# A nanobody against a terminase domain, mutation by mutation

The surface this nanobody covers is made of helices and loops, where nonpolar side chains lie among arginines and a lysine. It belongs to a bacterial terminase ATPase subunit N-terminal domain-containing protein.

Target sequence: MPTAVCKPNGDELSSHRVEVGDLVGAAEIAERLGIAQPQTVHSWRRRYEDFPRPVATLKQAMIWSWSDVERWAKTTGRLKSM

Starting nanobody: QLQLVESGGGLVQAGGSMRLSCAASGTLSVIMMGWHRQAPGKQRELVARILAGTTYYDDSVKGRFTISRDNTKNTVYLQMNSLKVEDTAVYYCAANAIVDDDDGRTEVYWGQGTQVTVSS

Co-folded model of the target and the binder:
Amino acid sequence: MPTAVCKPNGDELSSHRVEVGDLVGAAEIAERLGIAQPQTVHSWRRRYEDFPRPVATLKQAMIWSWSDVERWAKTTGRLKSM
Amino acid sequence: QLQLVESGGGLVQAGGSMRLSCAASGTLSVIMMGWHRQAPGKQRELVARILAGTTYYDDSVKGRFTISRDNTKNTVYLQMNSLKVEDTAVYYCAANAIVDDDDGRTEVYWGQGTQVTVSS
Repeated sequence: MPTAVCKPNGDELSSHRVEVGDLVGAAEIAERLGIAQPQTVHSWRRRYEDFPRPVATLKQAMIWSWSDVERWAKTTGRLKSM
Repeated sequence: QLQLVESGGGLVQAGGSMRLSCAASGTLSVIMMGWHRQAPGKQRELVARILAGTTYYDDSVKGRFTISRDNTKNTVYLQMNSLKVEDTAVYYCAANAIVDDDDGRTEVYWGQGTQVTVSS
């Protein structure tokens, strides 16, 4: 498994790490965006090339940065600025 | 469809307190609610918003205003303390709601506004 895909290009600089409080799985994303089914998040990942890549993958779970997902949601109309 | 009904506005003396309420009714899932205000001759500005318990406040109201949401009533509140004459404005409730359940797309809905007048 290439480590560069899972932990790209950064050394231990803080700009290349996410805070633990910024980590979300599919269920947390769905809750925050009001989506009834976490499977919708996986549908986005499959259908939209611009959907953020996970920052980590465990055996049974993908983990994203909420900041990345929030930005994507705002730019694609799943969370509109008010 | 989503309807937003504001209440609680009125006249208050400077230094006083007031609580605004906005009830969302309809079948849409509401993900974010917030308050904007518009003073005479000024642009409408964001005052506060709440998304999944996370809050944002404009710098001009931090420490004086508190936004909260009761999900069981689909109602957002704005508690306004230590009111100043410059808080005088029409306050508008806003909500971001899902209009496409399959793909998660949303729209923004607005209430009609409620007048808040702070007298010196």

All structures and effects on binding here are computed predictions, not measurements. Residues are numbered sequentially along each chain, without an antibody scheme. Each variant is made from the best design so far, the incumbent.

## L51H

Is L51H bad news for binding? No, the prediction is good news, and this variant becomes the incumbent. In CDR2, leucine rests against the target's L79. Histidine keeps that contact, reaches target W66 and hydrogen-bonds to the backbone of target R32. A ring that can both pack and hydrogen-bond seems to suit this partly polar spot.

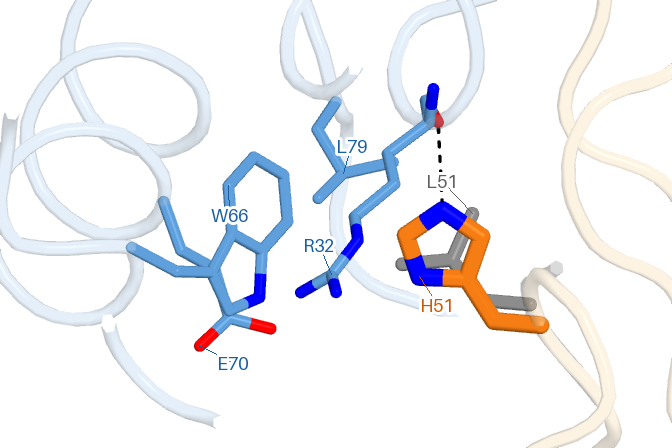
L51H, with the old side chain gray, the new one orange, and target R32, W66, E70 and L79 blue. These views use one predicted model apiece and draw its polar contacts as dashes; the description keeps to bonds found in a majority of the models.

## M33T

After M33T, how does the binder compare with the incumbent? It is predicted to bind comparably, so methionine stays. Either side chain at this CDR1 position only grazes target M82, which may be why shortening it matters little.

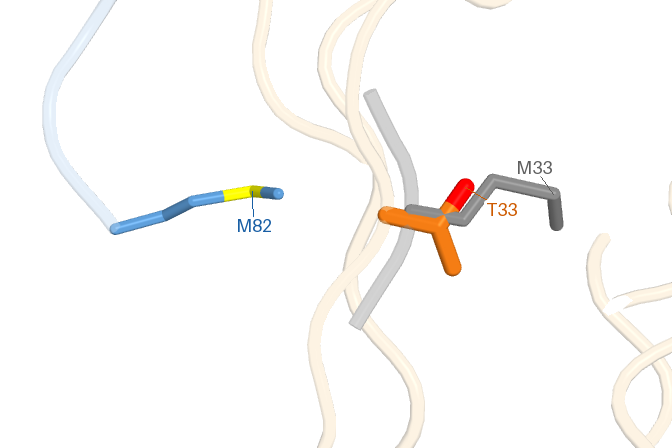
M33T beside target M82.

## G34R and G104D

What effect do the binder mutations G34R and G104D have together? A very unfavourable one: predicted binding suffers greatly, and neither is kept. The CDR1 glycine lies beside target M82, while the CDR3 glycine skims target I35, W44, G77 and R78. The variant cannot be placed reliably. Large, charged side chains may not fit, but either mutation could be responsible.

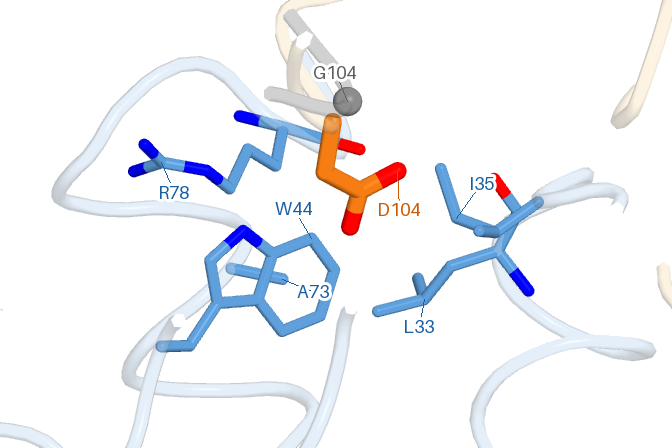
G104D, laid onto the earlier design's pose, with target L33, I35, W44, A73 and R78.

## I31V

Is complex formation favoured or disfavoured by I31V? It is favoured in the prediction, making this the new incumbent. In CDR1, isoleucine leans on target L33, whereas valine meets both L33 and L79. The slightly smaller branched side chain apparently settles better against these leucines.

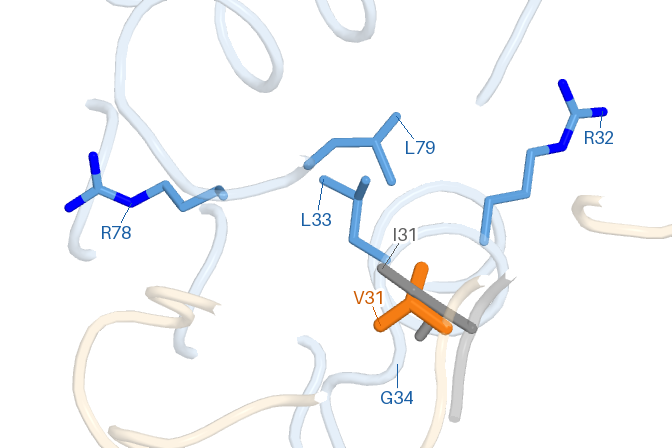
I31V among target R32, L33, G34, R78 and L79.

## Y56S

How would binding shift if the binder took on Y56S? No real shift is expected, and the incumbent stands. Neither tyrosine nor serine makes lasting contact with the target from this CDR2 position, so the ring probably contributes little.

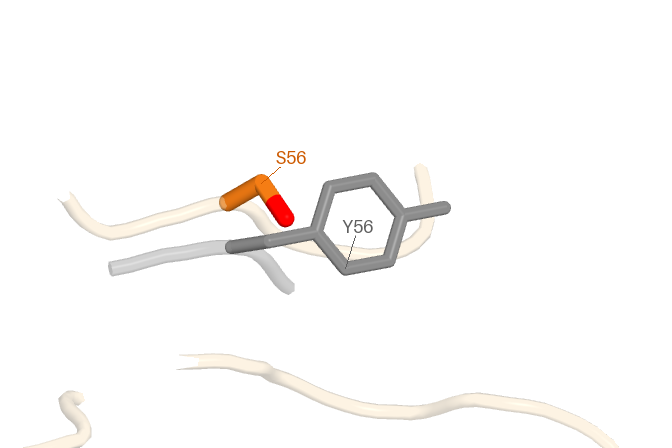
Y56S, with no target residue near enough to draw.

## D103P

Does D103P spell trouble for binding? Yes, predicted binding is far worse, so aspartate stays. This CDR3 residue forms salt bridges with target R47 and R78 and hydrogen bonds with W44 and Y48, while its backbone bonds to W44 and R78. The proline variant has no trustworthy modelled position, plausibly because proline lacks both the charge and the backbone NH, and constrains the loop.

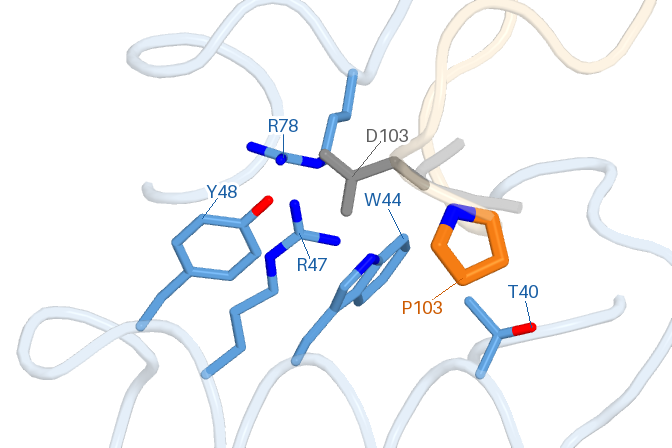
D103P with target T40, W44, R47, Y48 and R78.

## A94Y

How does a binder carrying A94Y measure up to the incumbent? It is predicted to bind worse and is set aside. Both residues touch target M82 from the base of CDR3. With tyrosine, the binder's M32 and R49 lose their contacts with M82, while its H36 and L46 gain new ones. The bulky ring may be displacing the target's tail.

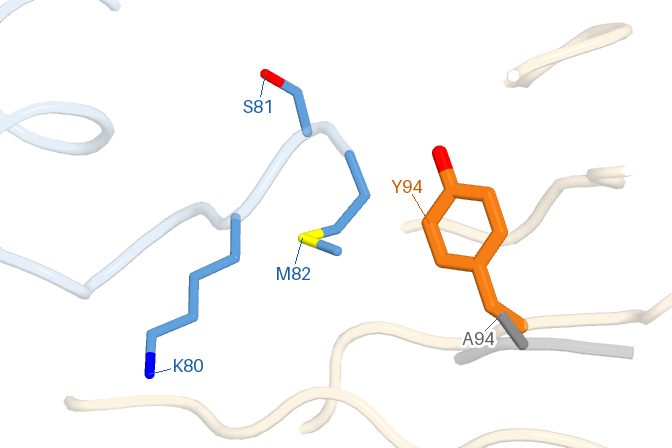
A94Y beside target K80, S81 and M82.

## S29I and G104P

How should we characterise S29I combined with G104P? As unfavourable: modelled binding suffers, and both are dropped. In CDR1, isoleucine gives up serine's hydrogen bond to the backbone of target G34. In CDR3, proline gains packing against target I35 and T40, but the binder's neighbouring D103 loses its backbone bonds to W44 and R78. These losses may outweigh the packing, though the mutations' effects cannot be separated.

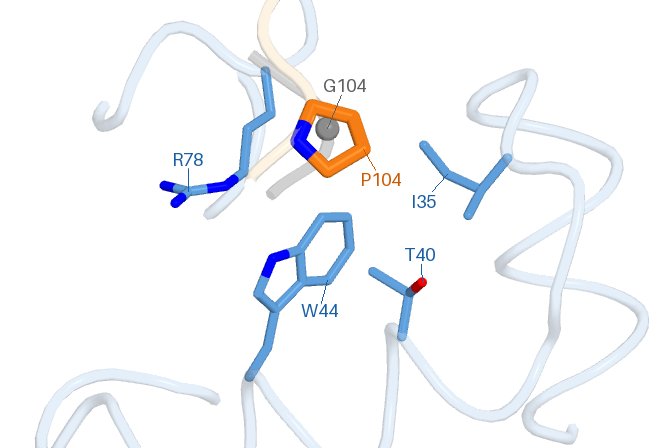
G104P with target I35, T40, W44 and R78.

## M32G and D102S

Do M32G and D102S together favour or disfavour the complex? They are predicted to disfavour it strongly, and the incumbent remains. In CDR1, methionine lies against target L79 and M82, whereas glycine merely brushes M82. CDR3 position 102 has only glancing contact before and after. Lost nonpolar packing is the likelier cause, but this pair does not prove it.

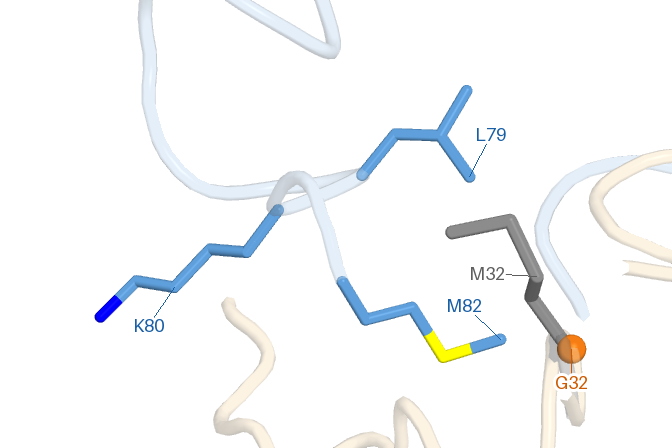
M32G beside target L79, K80 and M82.

## I98W

What would happen to binding with I98W? It is expected to weaken sharply, so isoleucine is retained. This CDR3 residue sits against target G34, where it meets bare backbone. The variant yields no reliable complex, so crowding by the much larger tryptophan is only an inference.

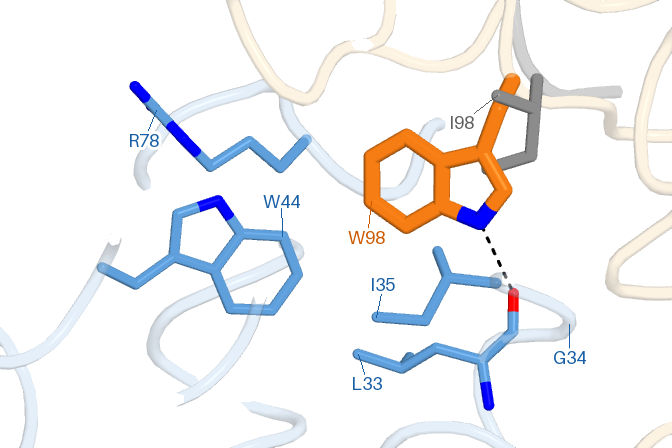
I98W with target L33, G34, I35, W44 and R78.

## M32E

Is M32E bad news for the binder? It is neither good nor bad for predicted binding, and methionine stays. Glutamate still packs against target L79 and M82, presumably through its methylene groups. Reach may therefore matter more at this CDR1 position than a nonpolar tip.

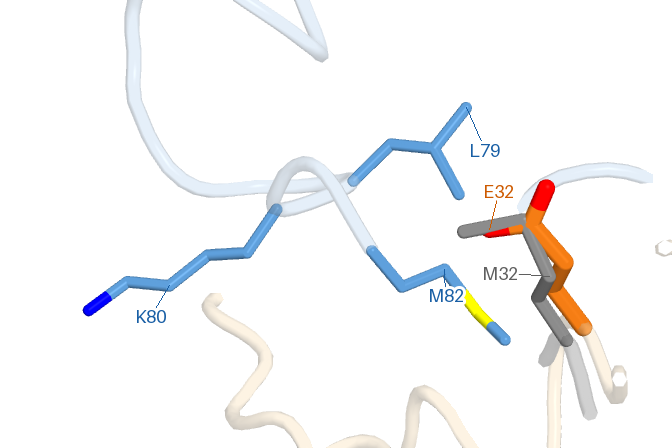
M32E beside target L79, K80 and M82.

## A52W and N96T

With A52W and N96T, how does the variant compare with the incumbent? It is predicted to bind better, and both mutations carry forward. In CDR2, tryptophan extends alanine's contact with target R32 to E31. In CDR3, threonine preserves asparagine's packing against target L79 and K80 and its bond to the K80 backbone. The broad ring offers a tempting explanation, but neither mutation is tested alone.

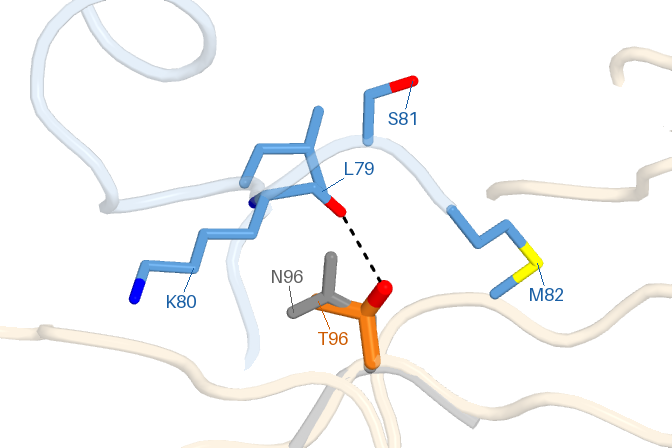
N96T beside target L79, K80, S81 and M82.

## D103G

What is the effect of D103G? It is unfavourable: computed binding suffers, and aspartate remains. Of this CDR3 residue's polar network, glycine retains only the backbone bond to target R78. The binder's D102 picks up a backbone bond to target W44 and a salt bridge with R47, which may explain why glycine costs less than proline.

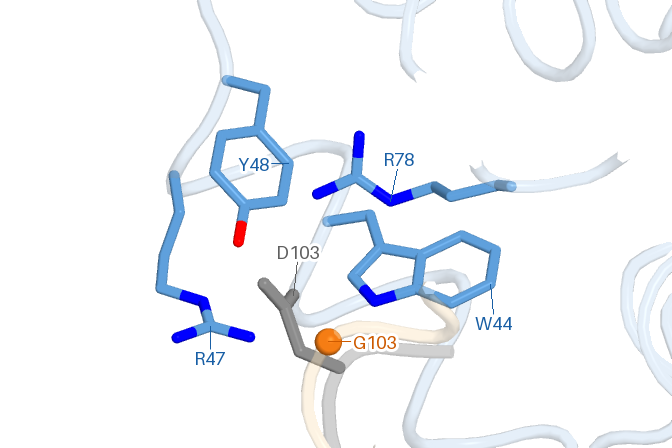
D103G with target W44, R47, Y48 and R78.

## H51L

Is complex formation helped or hindered by H51L? It is hindered in the prediction, so histidine stays. Leucine still touches target L79 but forfeits the W66 contact and the bond to the R32 backbone. These interactions appear to matter even with tryptophan next door in CDR2.

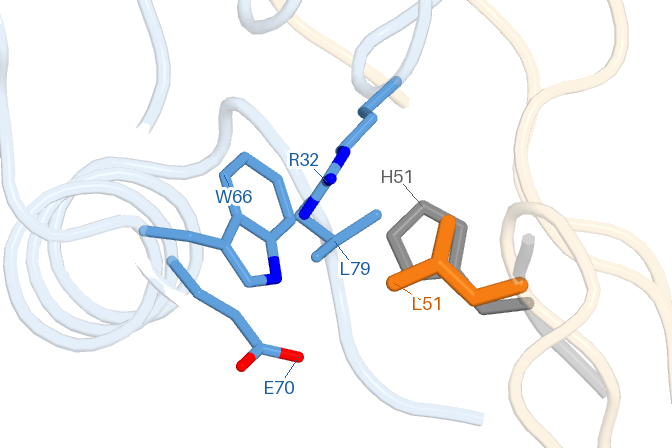
H51L among target R32, W66, E70 and L79.

## D102L and T106F

How would binding shift with D102L and T106F, both in CDR3? It is expected to fall steeply, and neither is adopted. Aspartate hardly reaches target T40, but threonine packs against target R78 and hydrogen-bonds to the backbone of G77 and K80. Swapping its hydroxyl for a bulky ring could disrupt that pairing. With two mutations and no dependable structure, the cause remains uncertain.

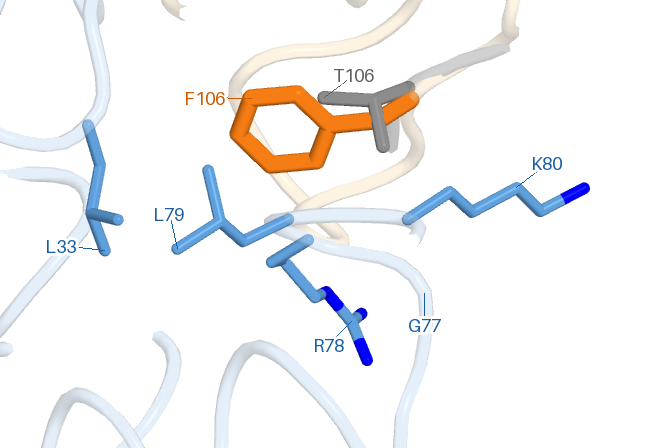
T106F, laid onto the earlier design's pose, with target L33, G77, R78, L79 and K80.

## G34V

Does the binder's G34V harm binding? Yes, the prediction is worse, and glycine stays in CDR1. Valine presses against target M82, which glycine scarcely touches, while the binder's R49 loses its own packing there. The added bulk may disturb how that methionine sits.

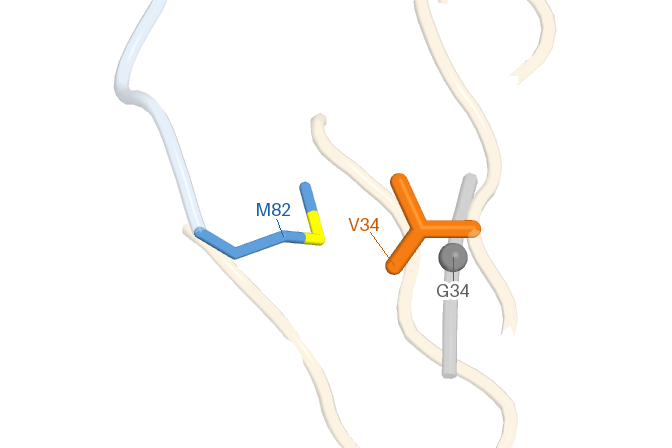
The binder's G34V beside target M82.

## R105Y

Where does R105Y leave the binder relative to the incumbent? About level in predicted binding, so arginine is kept. In CDR3, tyrosine removes a positive charge near target R78, and both packs against that residue and hydrogen-bonds to it. The contacts do not explain why this brings no clear gain.

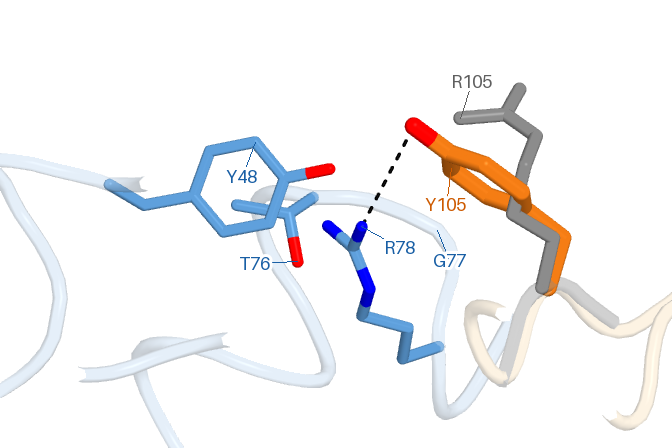
R105Y with target Y48, T76, G77 and R78.

## What this target wants

The best design carries I31V, L51H, A52W and N96T. Its interface is confidently modelled, and it is predicted to bind far better than the starting nanobody.

Final sequence: QLQLVESGGGLVQAGGSMRLSCAASGTLSVVMMGWHRQAPGKQRELVARIHWGTTYYDDSVKGRFTISRDNTKNTVYLQMNSLKVEDTAVYYCAATAIVDDDDGRTEVYWGQGTQVTVSS

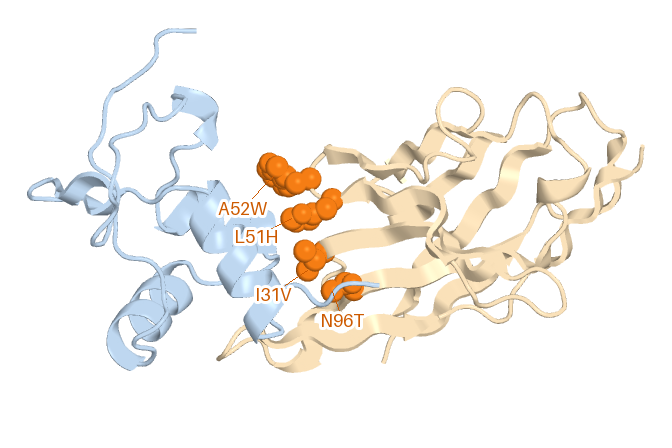
The whole final complex, with the target pale blue, the binder pale orange and side chains that differ from the start as orange spheres.

The predictions favour an aspartate at binder position 103, facing target W44, R47, Y48 and R78. They also favour keeping the binder's adjacent G104 and its T106, which pairs with the target's backbone, although that evidence comes from double mutations.

Around target L79, the preferred binder residues are a compact valine at 31, a hydrogen-bonding histidine at 51 and probably a long side chain at 32. Tryptophan at 52 and threonine at 96 are supported as a pair.

Binder positions 34 and 94, beside target M82, fare better small, and 98 prefers isoleucine to tryptophan. The mutations tried at 33, 56 and 105 make little difference. Above all, the predictions argue against adding bulk where the fit is already close or stripping CDR3 of its polar contacts.